# A nanobody against a cyanobacterial DUF4926 domain

How do you grip a surface that is greasy and charged at once? On our target, a DUF4926 domain-containing protein from Cyanobacteriota, the site mixes aromatic and aliphatic side chains with acids, an arginine and exposed strand backbone. A binder has to cover the nonpolar patches while finding partners for the polar groups among them.

The target sequence: MSKKIKIGEQVTLVENLPDLGLFRGQVGTVVQEYEPGVYDVEFRFLSGRDQLIVTTLRSGMLMPLHPVKR

The starting nanobody: QVQLQESGGGLVQTGGSLRLSCKASGRTSSIDRMAWSRQAPGKQREFVASIRVSSGYTYYSGSVKGRFTVSRDNAKETVYLQMNDLKPEDSAVYYCAALAPPEGGPPYLFERYWGRGTQVTVSS

In silico complex, binder last:
């Protein structure tokens, strides 16, 4: 199982972030890497068409949704 | 709140060297790590190098490893990027970022601050 995360890949949250309105299992897209293990992830709110949030997270909060063959 | 100012960009020939600086001001004691990213026209911004403030541990992208060195002067609140053996594909706007855990917030989040960028142009 690969835990490598790359820009453009989809990830899921492994825990709720209720202060941000984000929930476990919610899908986001990696849009920036600051170092291995620290990323900006763009999430779309379930009820909003144009509501996006970009959150800077440690990789321990993320699981690759569909790992691509290497 | 943190303000970042990059400097040291310019025009250089292939094989040449440049040293970028990024000075942090404001509430700098909360900064946990600083990073360099770059963006060429028409491309996505990409990670270049980072340094952790407390440990001094550094990370590099594969494309720059062995050619670029990130370092920090704690007394000056300044991070440097020494760029050696420059190539035309290194041409980009280089951005400095600082990451700080939010005050009273969860430990897995960072607040992010970006500088305005400095242009590096490598001619053949």
């Amino acid at each position: 199982m690969s835990k490598k995360i790359k820009i453009g890949e989809q990830v899921t949250l492994v825990e709720n972030l209720p202060d941000l309105g984000l929930f476990r299992g919610q899908v986001g897209t990696v849009v920036q890497e600051y170092e291995p293990g620290v990323y900006d992830v763009e999430f779309r709110f379930l009820s909003g068409r144009d509501q996006l949030i970009v959150t800077t997270l440690r990789s321990g909060m993320l699981m690759p949704l569909h790992p691509v063959k290497r | 709140q943190v303000q970042l100012q990059e400097s040291g960009g310019g025009l250089v020939q292939t094989g040449g060297s440049l040293r970028l600086s990024c000075k942090a001001s404001g509430r700098t004691s909360s900064i946990d790590r600083m990073a360099w990213s770059r963006q060429a026209p028409g491309k996505q911004r990409e990670f270049v190098a980072s340094i952790r403030v407390s440990s001094g541990y550094t990370y590099y992208s594969g494309s720059v490893k062995g050619r670029f060195t990130v370092s920090r002067d704690n007394a000056k609140e300044t991070v440097y990027l020494q760029m050696n053996d420059l190539k035309p594909e290194d041409s980009a706007v280089y951005y400095c970022a600082a990451l700080a855990p939010p005050e009273g917030g969860p430990p897995y989040l960072f607040e992010r601050y970006w500088g305005r960028g400095t242009q590096v142009t490598v001619s053949s």

Every structure and outcome here is a computed prediction, with no binding experiment behind it. Residues are numbered sequentially along each chain, without an antibody numbering scheme.

At the start, the binder's CDR3 runs along target residues Thr56 to Arg58, pairing backbone with backbone. CDR1 and CDR2 surround the target's Glu35, and framework residues lie against the stretch from Gln32 to Pro36. Every edit is to the binder, and each mutant is built on the best design so far.

## L99N and Y108W

In this model, L99N with Y108W appears to leave the binder worse at binding. In CDR3, Leu99 rests on the target's Tyr34 and Thr56, while Tyr108 touches its Leu17 and Met61. The mutant has no reliable pose, so we cannot tell whether the polar asparagine or the bulkier tryptophan is responsible.

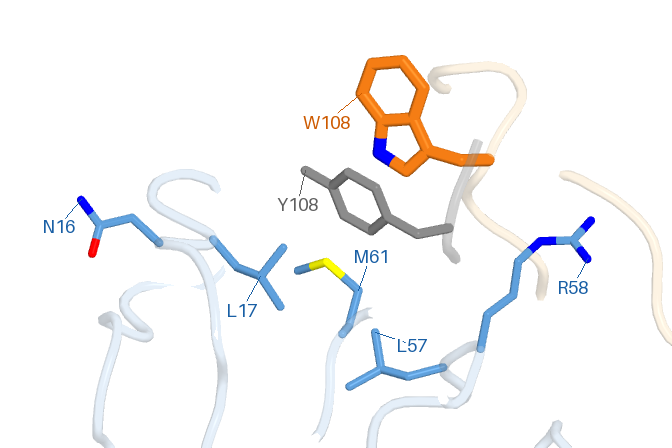
Y108W overlaid on the earlier pose near target Leu17, Arg58 and Met61, with the old side chain gray, the new one orange and target residues blue. These views use one predicted model apiece and draw its polar contacts as dashes; the text counts only contacts that most of the models share.

## L99F and F110L

The L99F and F110L variant is predicted to perform worse than the best design so far. The binder's Phe110 lies across target Val38, Thr56 and Arg58. Moving the ring from position 110 to 99 leaves no dependable pose, and the two effects cannot be separated.

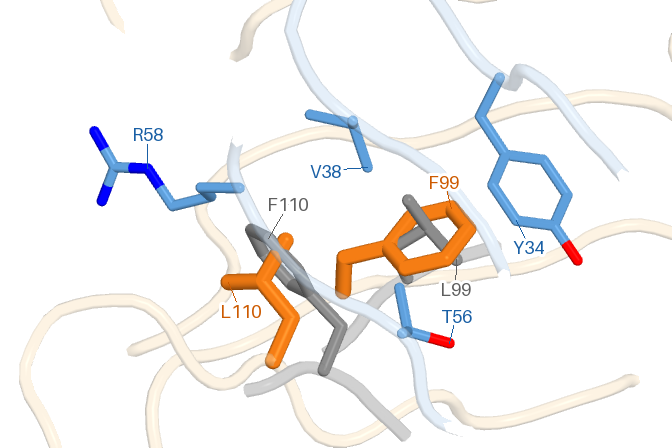
L99F and F110L with target Tyr34, Val38, Thr56 and Arg58.

## L99K

The L99K mutant is expected to bind far less avidly. Its placement is uncertain, but lysine would bring a charge where leucine covers the target's Tyr34 and Thr56, and shielding that charge from water is probably costly.

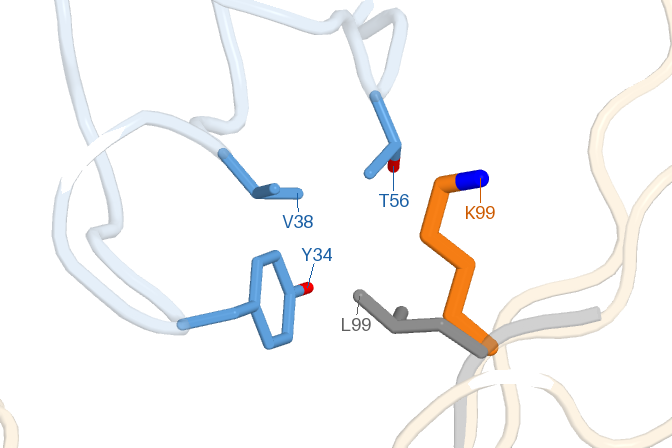
L99K overlaid on the earlier pose near target Tyr34, Val38 and Thr56.

## Y59D and F110L

Y59D with F110L appears, in the model, to leave binding much weaker. Tyr59, in CDR2, leans on the target's Glu35 and Pro36, so both edits remove a contacting ring, and one puts acid beside acid. No clear pose emerges, and either edit could be to blame.

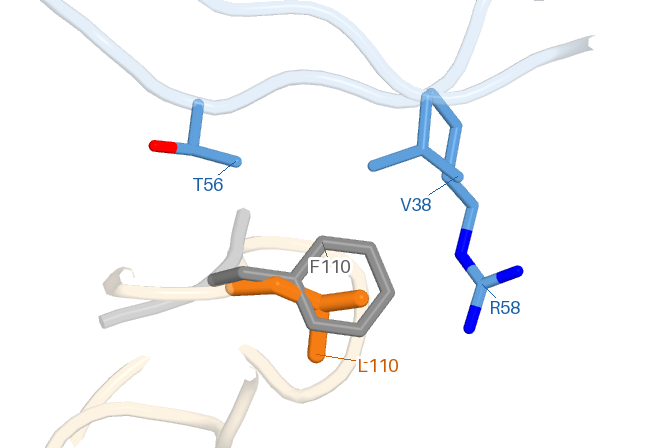
F110L overlaid on the earlier pose near target Val38, Thr56 and Arg58.

## A97K

The A97K variant is predicted to perform far worse. Ala97, at the base of CDR3, sits against the target's Tyr34. The model cannot place the mutant with confidence; a long, charged side chain plausibly does not fit where a methyl group does.

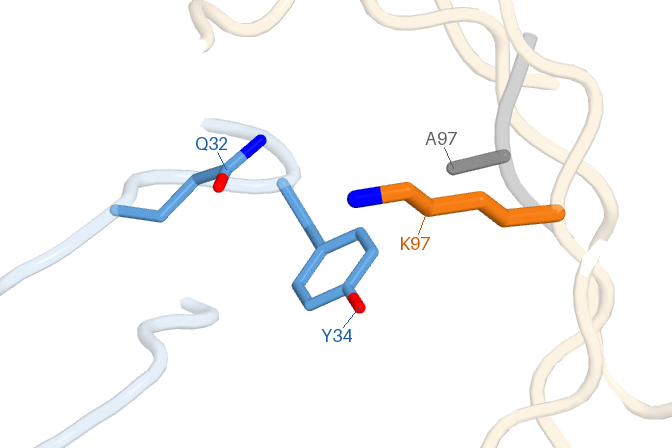
A97K with target Gln32 and Tyr34.

## R112D

We expect the R112D mutant to bind much less avidly. Arg112, in CDR3, forms a salt bridge with target Asp40 and hydrogen bonds to Thr56 and the Val54 backbone. Aspartate is shorter and would repel Asp40, which may explain why no settled pose is found.

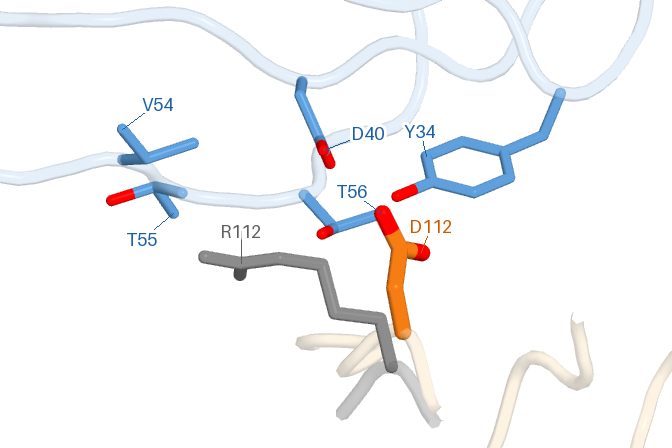
R112D overlaid on the earlier pose near target Asp40, Val54 and Thr56.

## R33V

In this model, R33V appears to weaken binding. Arg33, in CDR1, lies against target Glu35 and pairs with its charge, despite being near the target's Arg58. The mutant's pose is unresolved, but valine presumably offers Glu35 neither the reach nor a hydrogen bond.

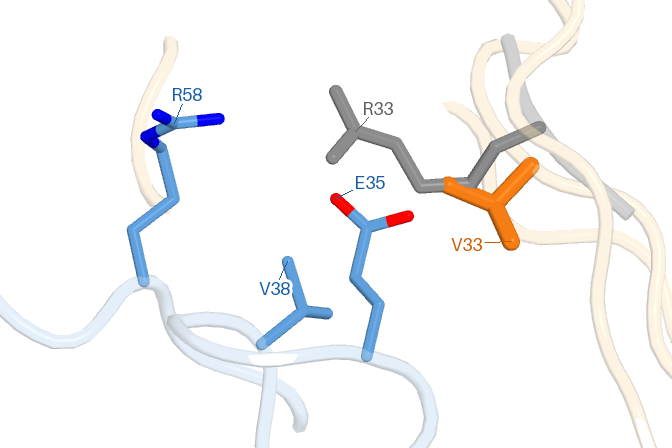
R33V with target Glu35, Val38 and Arg58.

## A35G and L109T

The A35G and L109T variant is predicted to perform better than the best design so far. Ala35, in CDR1, only grazes target Tyr34, and glycine makes no lasting contact. In CDR3, Leu109 touches target Leu57, whereas threonine also reaches Leu17 and Thr55, while the binder's Tyr108 lets go of Leu17. The smaller, branched side chain may nestle better here, but neither edit is tested alone. We carry both forward.

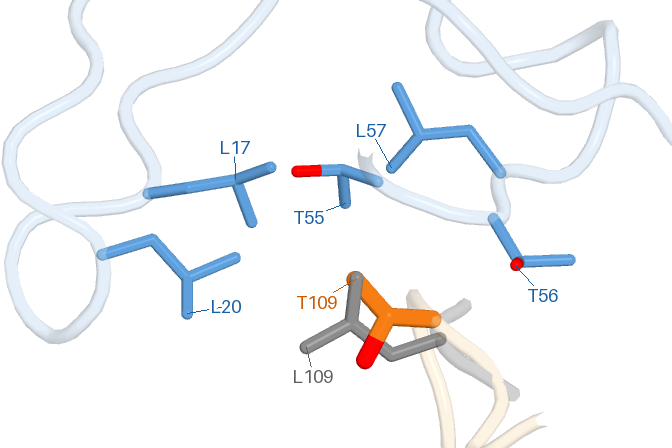
L109T with target Leu17, Thr55 and Leu57.

## Y59H

The Y59H mutant is expected to bind far less avidly than this new best. Histidine's smaller, more polar ring may not reproduce tyrosine's fit on target Glu35 and Pro36, though there is no trustworthy pose to check.

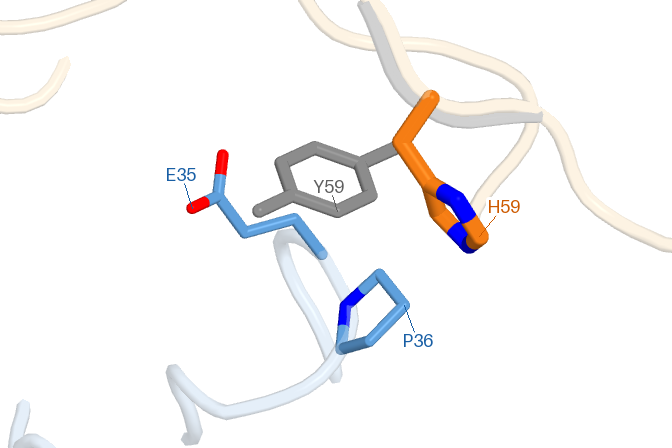
Y59H overlaid on the earlier pose near target Glu35 and Pro36.

## Y59D

On its own, Y59D appears to leave the modelled binder far worse at binding, again without a clear pose. Aspartate gives up the ring's contact with target Pro36 and probably repels Glu35.

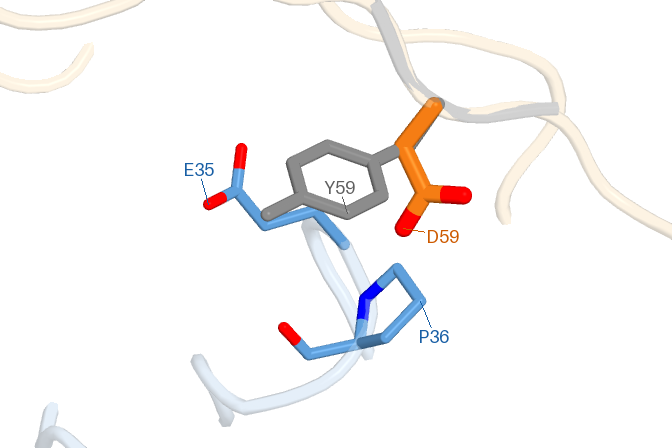
Y59D overlaid on the earlier pose near target Glu35 and Pro36.

## F110L

The single F110L variant is predicted to perform far worse. Leucine is still hydrophobic, yet the model finds no convincing placement. The patch formed by target Val38, Thr56 and Arg58 seems to need the broad, flat face of phenylalanine.

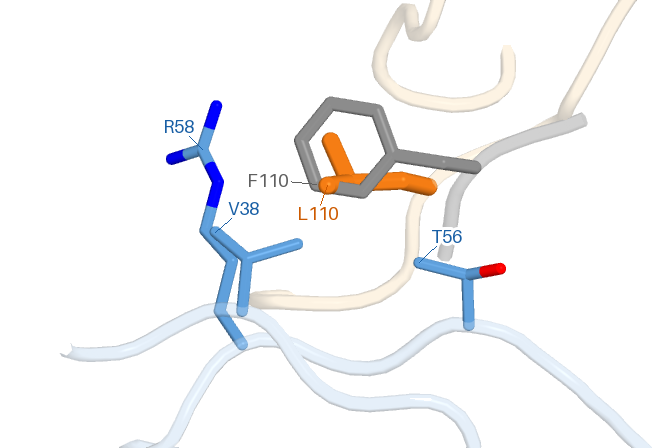
F110L with target Val38, Thr56 and Arg58.

## Y59K

We expect the Y59K mutant to bind more avidly than the best design so far. The pose shifts, and Lys59 lies against target Tyr34 instead of Glu35 and Pro36. The binder's Asp32 gains a salt bridge to target Arg58, and its Arg33 reaches Tyr34. Framework Phe47 trades target Glu33, Glu35 and Pro36 for Gln32.

Lysine makes no salt bridge itself, so the gain may come from this reseating, which a flexible, positive side chain near an acidic stretch could encourage. We keep Y59K.

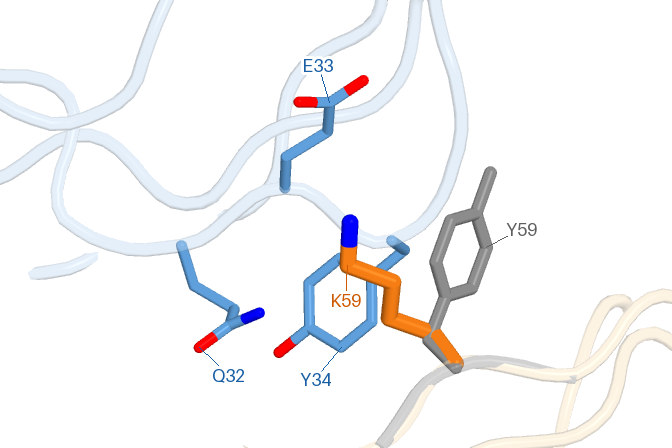
Y59K with target Gln32, Glu33 and Tyr34, the old binder overlaid on the new pose.

## R33Y

In this model, R33Y appears to leave binding about the same. Like arginine, tyrosine covers target Tyr34, Glu35 and Val38, and a hydrogen bond to Glu35 replaces the salt bridge. The binder's Lys59 meanwhile leaves Tyr34 to pair with target Glu33. Set beside valine, this suggests that reach and a hydrogen-bond donor matter more than charge. Arg33 stays.

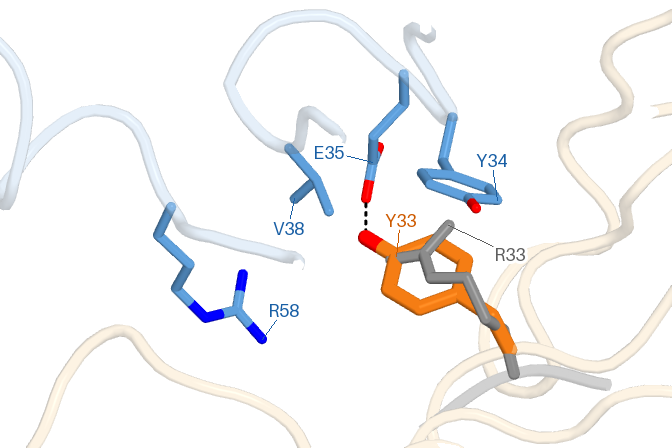
R33Y with target Tyr34, Glu35, Val38 and Arg58.

## R52N

The R52N variant is predicted to perform better than the best design so far. Arg52, in CDR2, forms a salt bridge with target Glu35 but also sits near the positive Arg58. Asparagine hydrogen-bonds to Glu35, probably without that repulsion. The binder's Tyr57 gains contact with target Pro36, while Phe110 loses its backbone hydrogen bond to Thr56. We carry R52N forward.

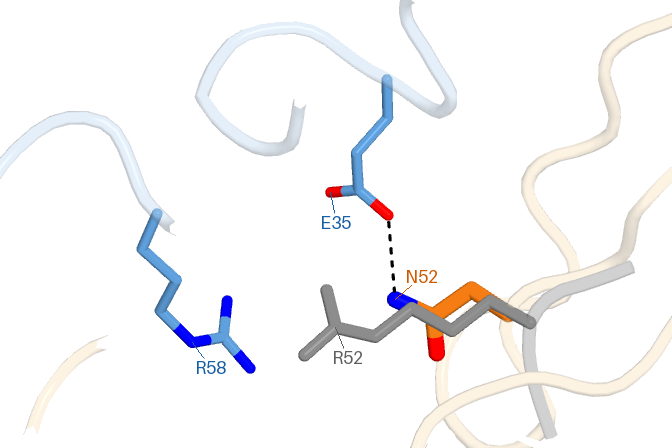
R52N with target Glu35 and Arg58.

## K59L and T109L

The K59L and T109L mutant is expected to bind far less avidly. Leu59 still touches target Tyr34, and Leu109 keeps Leu57 while exchanging Leu17 for Leu20. The binder's Pro107 and Phe110 regain hydrogen bonds to the target strand, but its Pro106 loses Leu17 and its Arg33 loses Val38. Losing the charge or the hold on Leu17 could matter, though the contacts hardly explain so large a drop and neither edit is isolated.

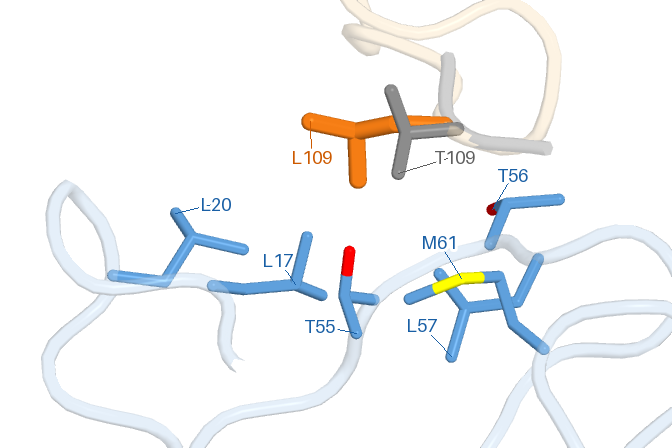
T109L with target Leu17, Leu20 and Leu57.

## L99W

L99W appears to leave the modelled binder no better or worse at binding. Leucine now touches only target Thr56; tryptophan adds Tyr34 and a hydrogen bond to Thr56. The binder's Arg33 loses Val38, which may offset the gain. There seems to be room for a large ring in this pose, but Leu99 stays.

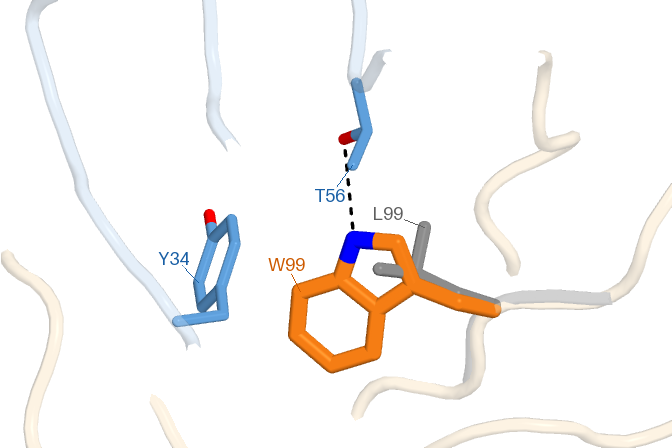
L99W with target Tyr34 and Thr56.

## Y108I

The Y108I variant is predicted to perform far worse. Tyr108 now spreads over target Arg58, Gly60 and Met61. Isoleucine keeps the backbone hydrogen bond to Arg58, but its side chain touches only Met61. The binder's Pro106 also loses target Leu17, and a new hydrogen bond from Pro107 to Arg58 does not compensate. The ring's coverage is probably what counts.

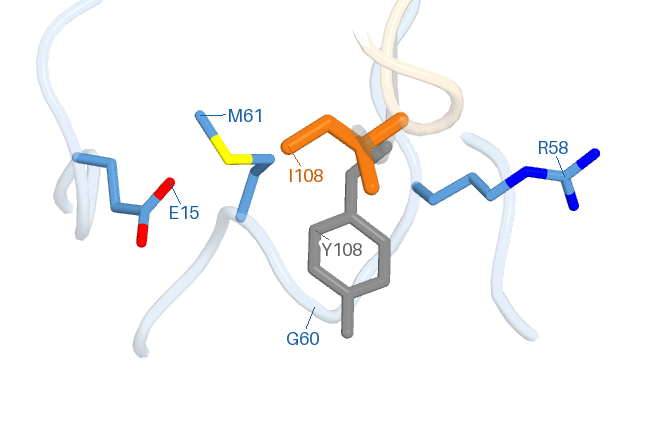
Y108I with target Arg58, Gly60 and Met61.

## R112Y

We expect the R112Y mutant to bind much less avidly. Arg112 now hydrogen-bonds to target Tyr34 and Thr56 while pairing with Asp40, and with tyrosine the pose becomes uncertain. Since both an acid and a neutral ring fare badly, this position probably needs a long, positive side chain.

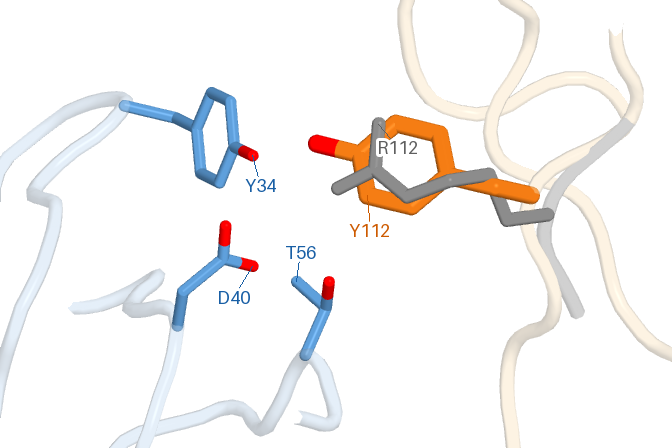
R112Y overlaid on the earlier pose near target Tyr34, Asp40 and Thr56.

## What this target wants

The best design overall carries A35G, R52N, Y59K and L109T. It is predicted to bind far better than the starting nanobody, with a confidently modelled interface.

Its sequence: QVQLQESGGGLVQTGGSLRLSCKASGRTSSIDRMGWSRQAPGKQREFVASINVSSGYTKYSGSVKGRFTVSRDNAKETVYLQMNDLKPEDSAVYYCAALAPPEGGPPYTFERYWGRGTQVTVSS

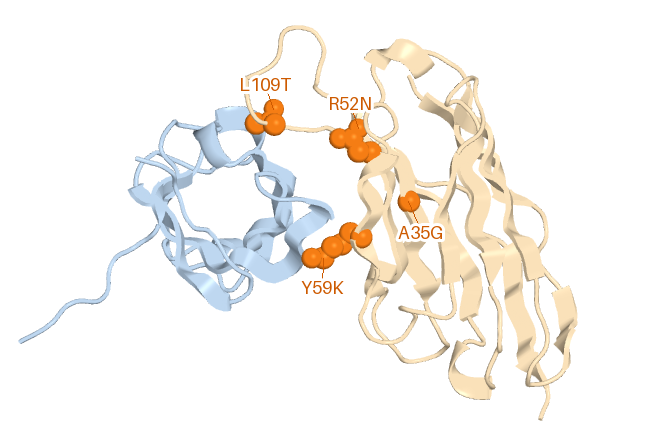
The final complex, with the target pale blue, the binder pale orange and the side chains that differ from the start as orange spheres.

The predictions favor a CDR3 anchored by Tyr108 on target Arg58, Gly60 and Met61, Phe110 on Val38, Thr56 and Arg58, and Arg112 paired with Asp40. Between the two rings they favor threonine at 109, against target Leu17 and Leu57, though it is only tested alongside other edits. Binder position 99 accepts leucine or tryptophan, and 97 seems best left small.

Around the target's Glu35, they favor hydrogen-bond donors: a long one, arginine or tyrosine, at binder position 33, and neutral asparagine at 52, near the target's Arg58. They also favor lysine at 59, in a pose that lets the binder's Asp32 pair with Arg58.

What they disfavor is lysine at 97 or 99, valine at 33, histidine or aspartate at 59, aspartate or tyrosine at 112, and trading the ring at 108 or 110 for a smaller aliphatic side chain.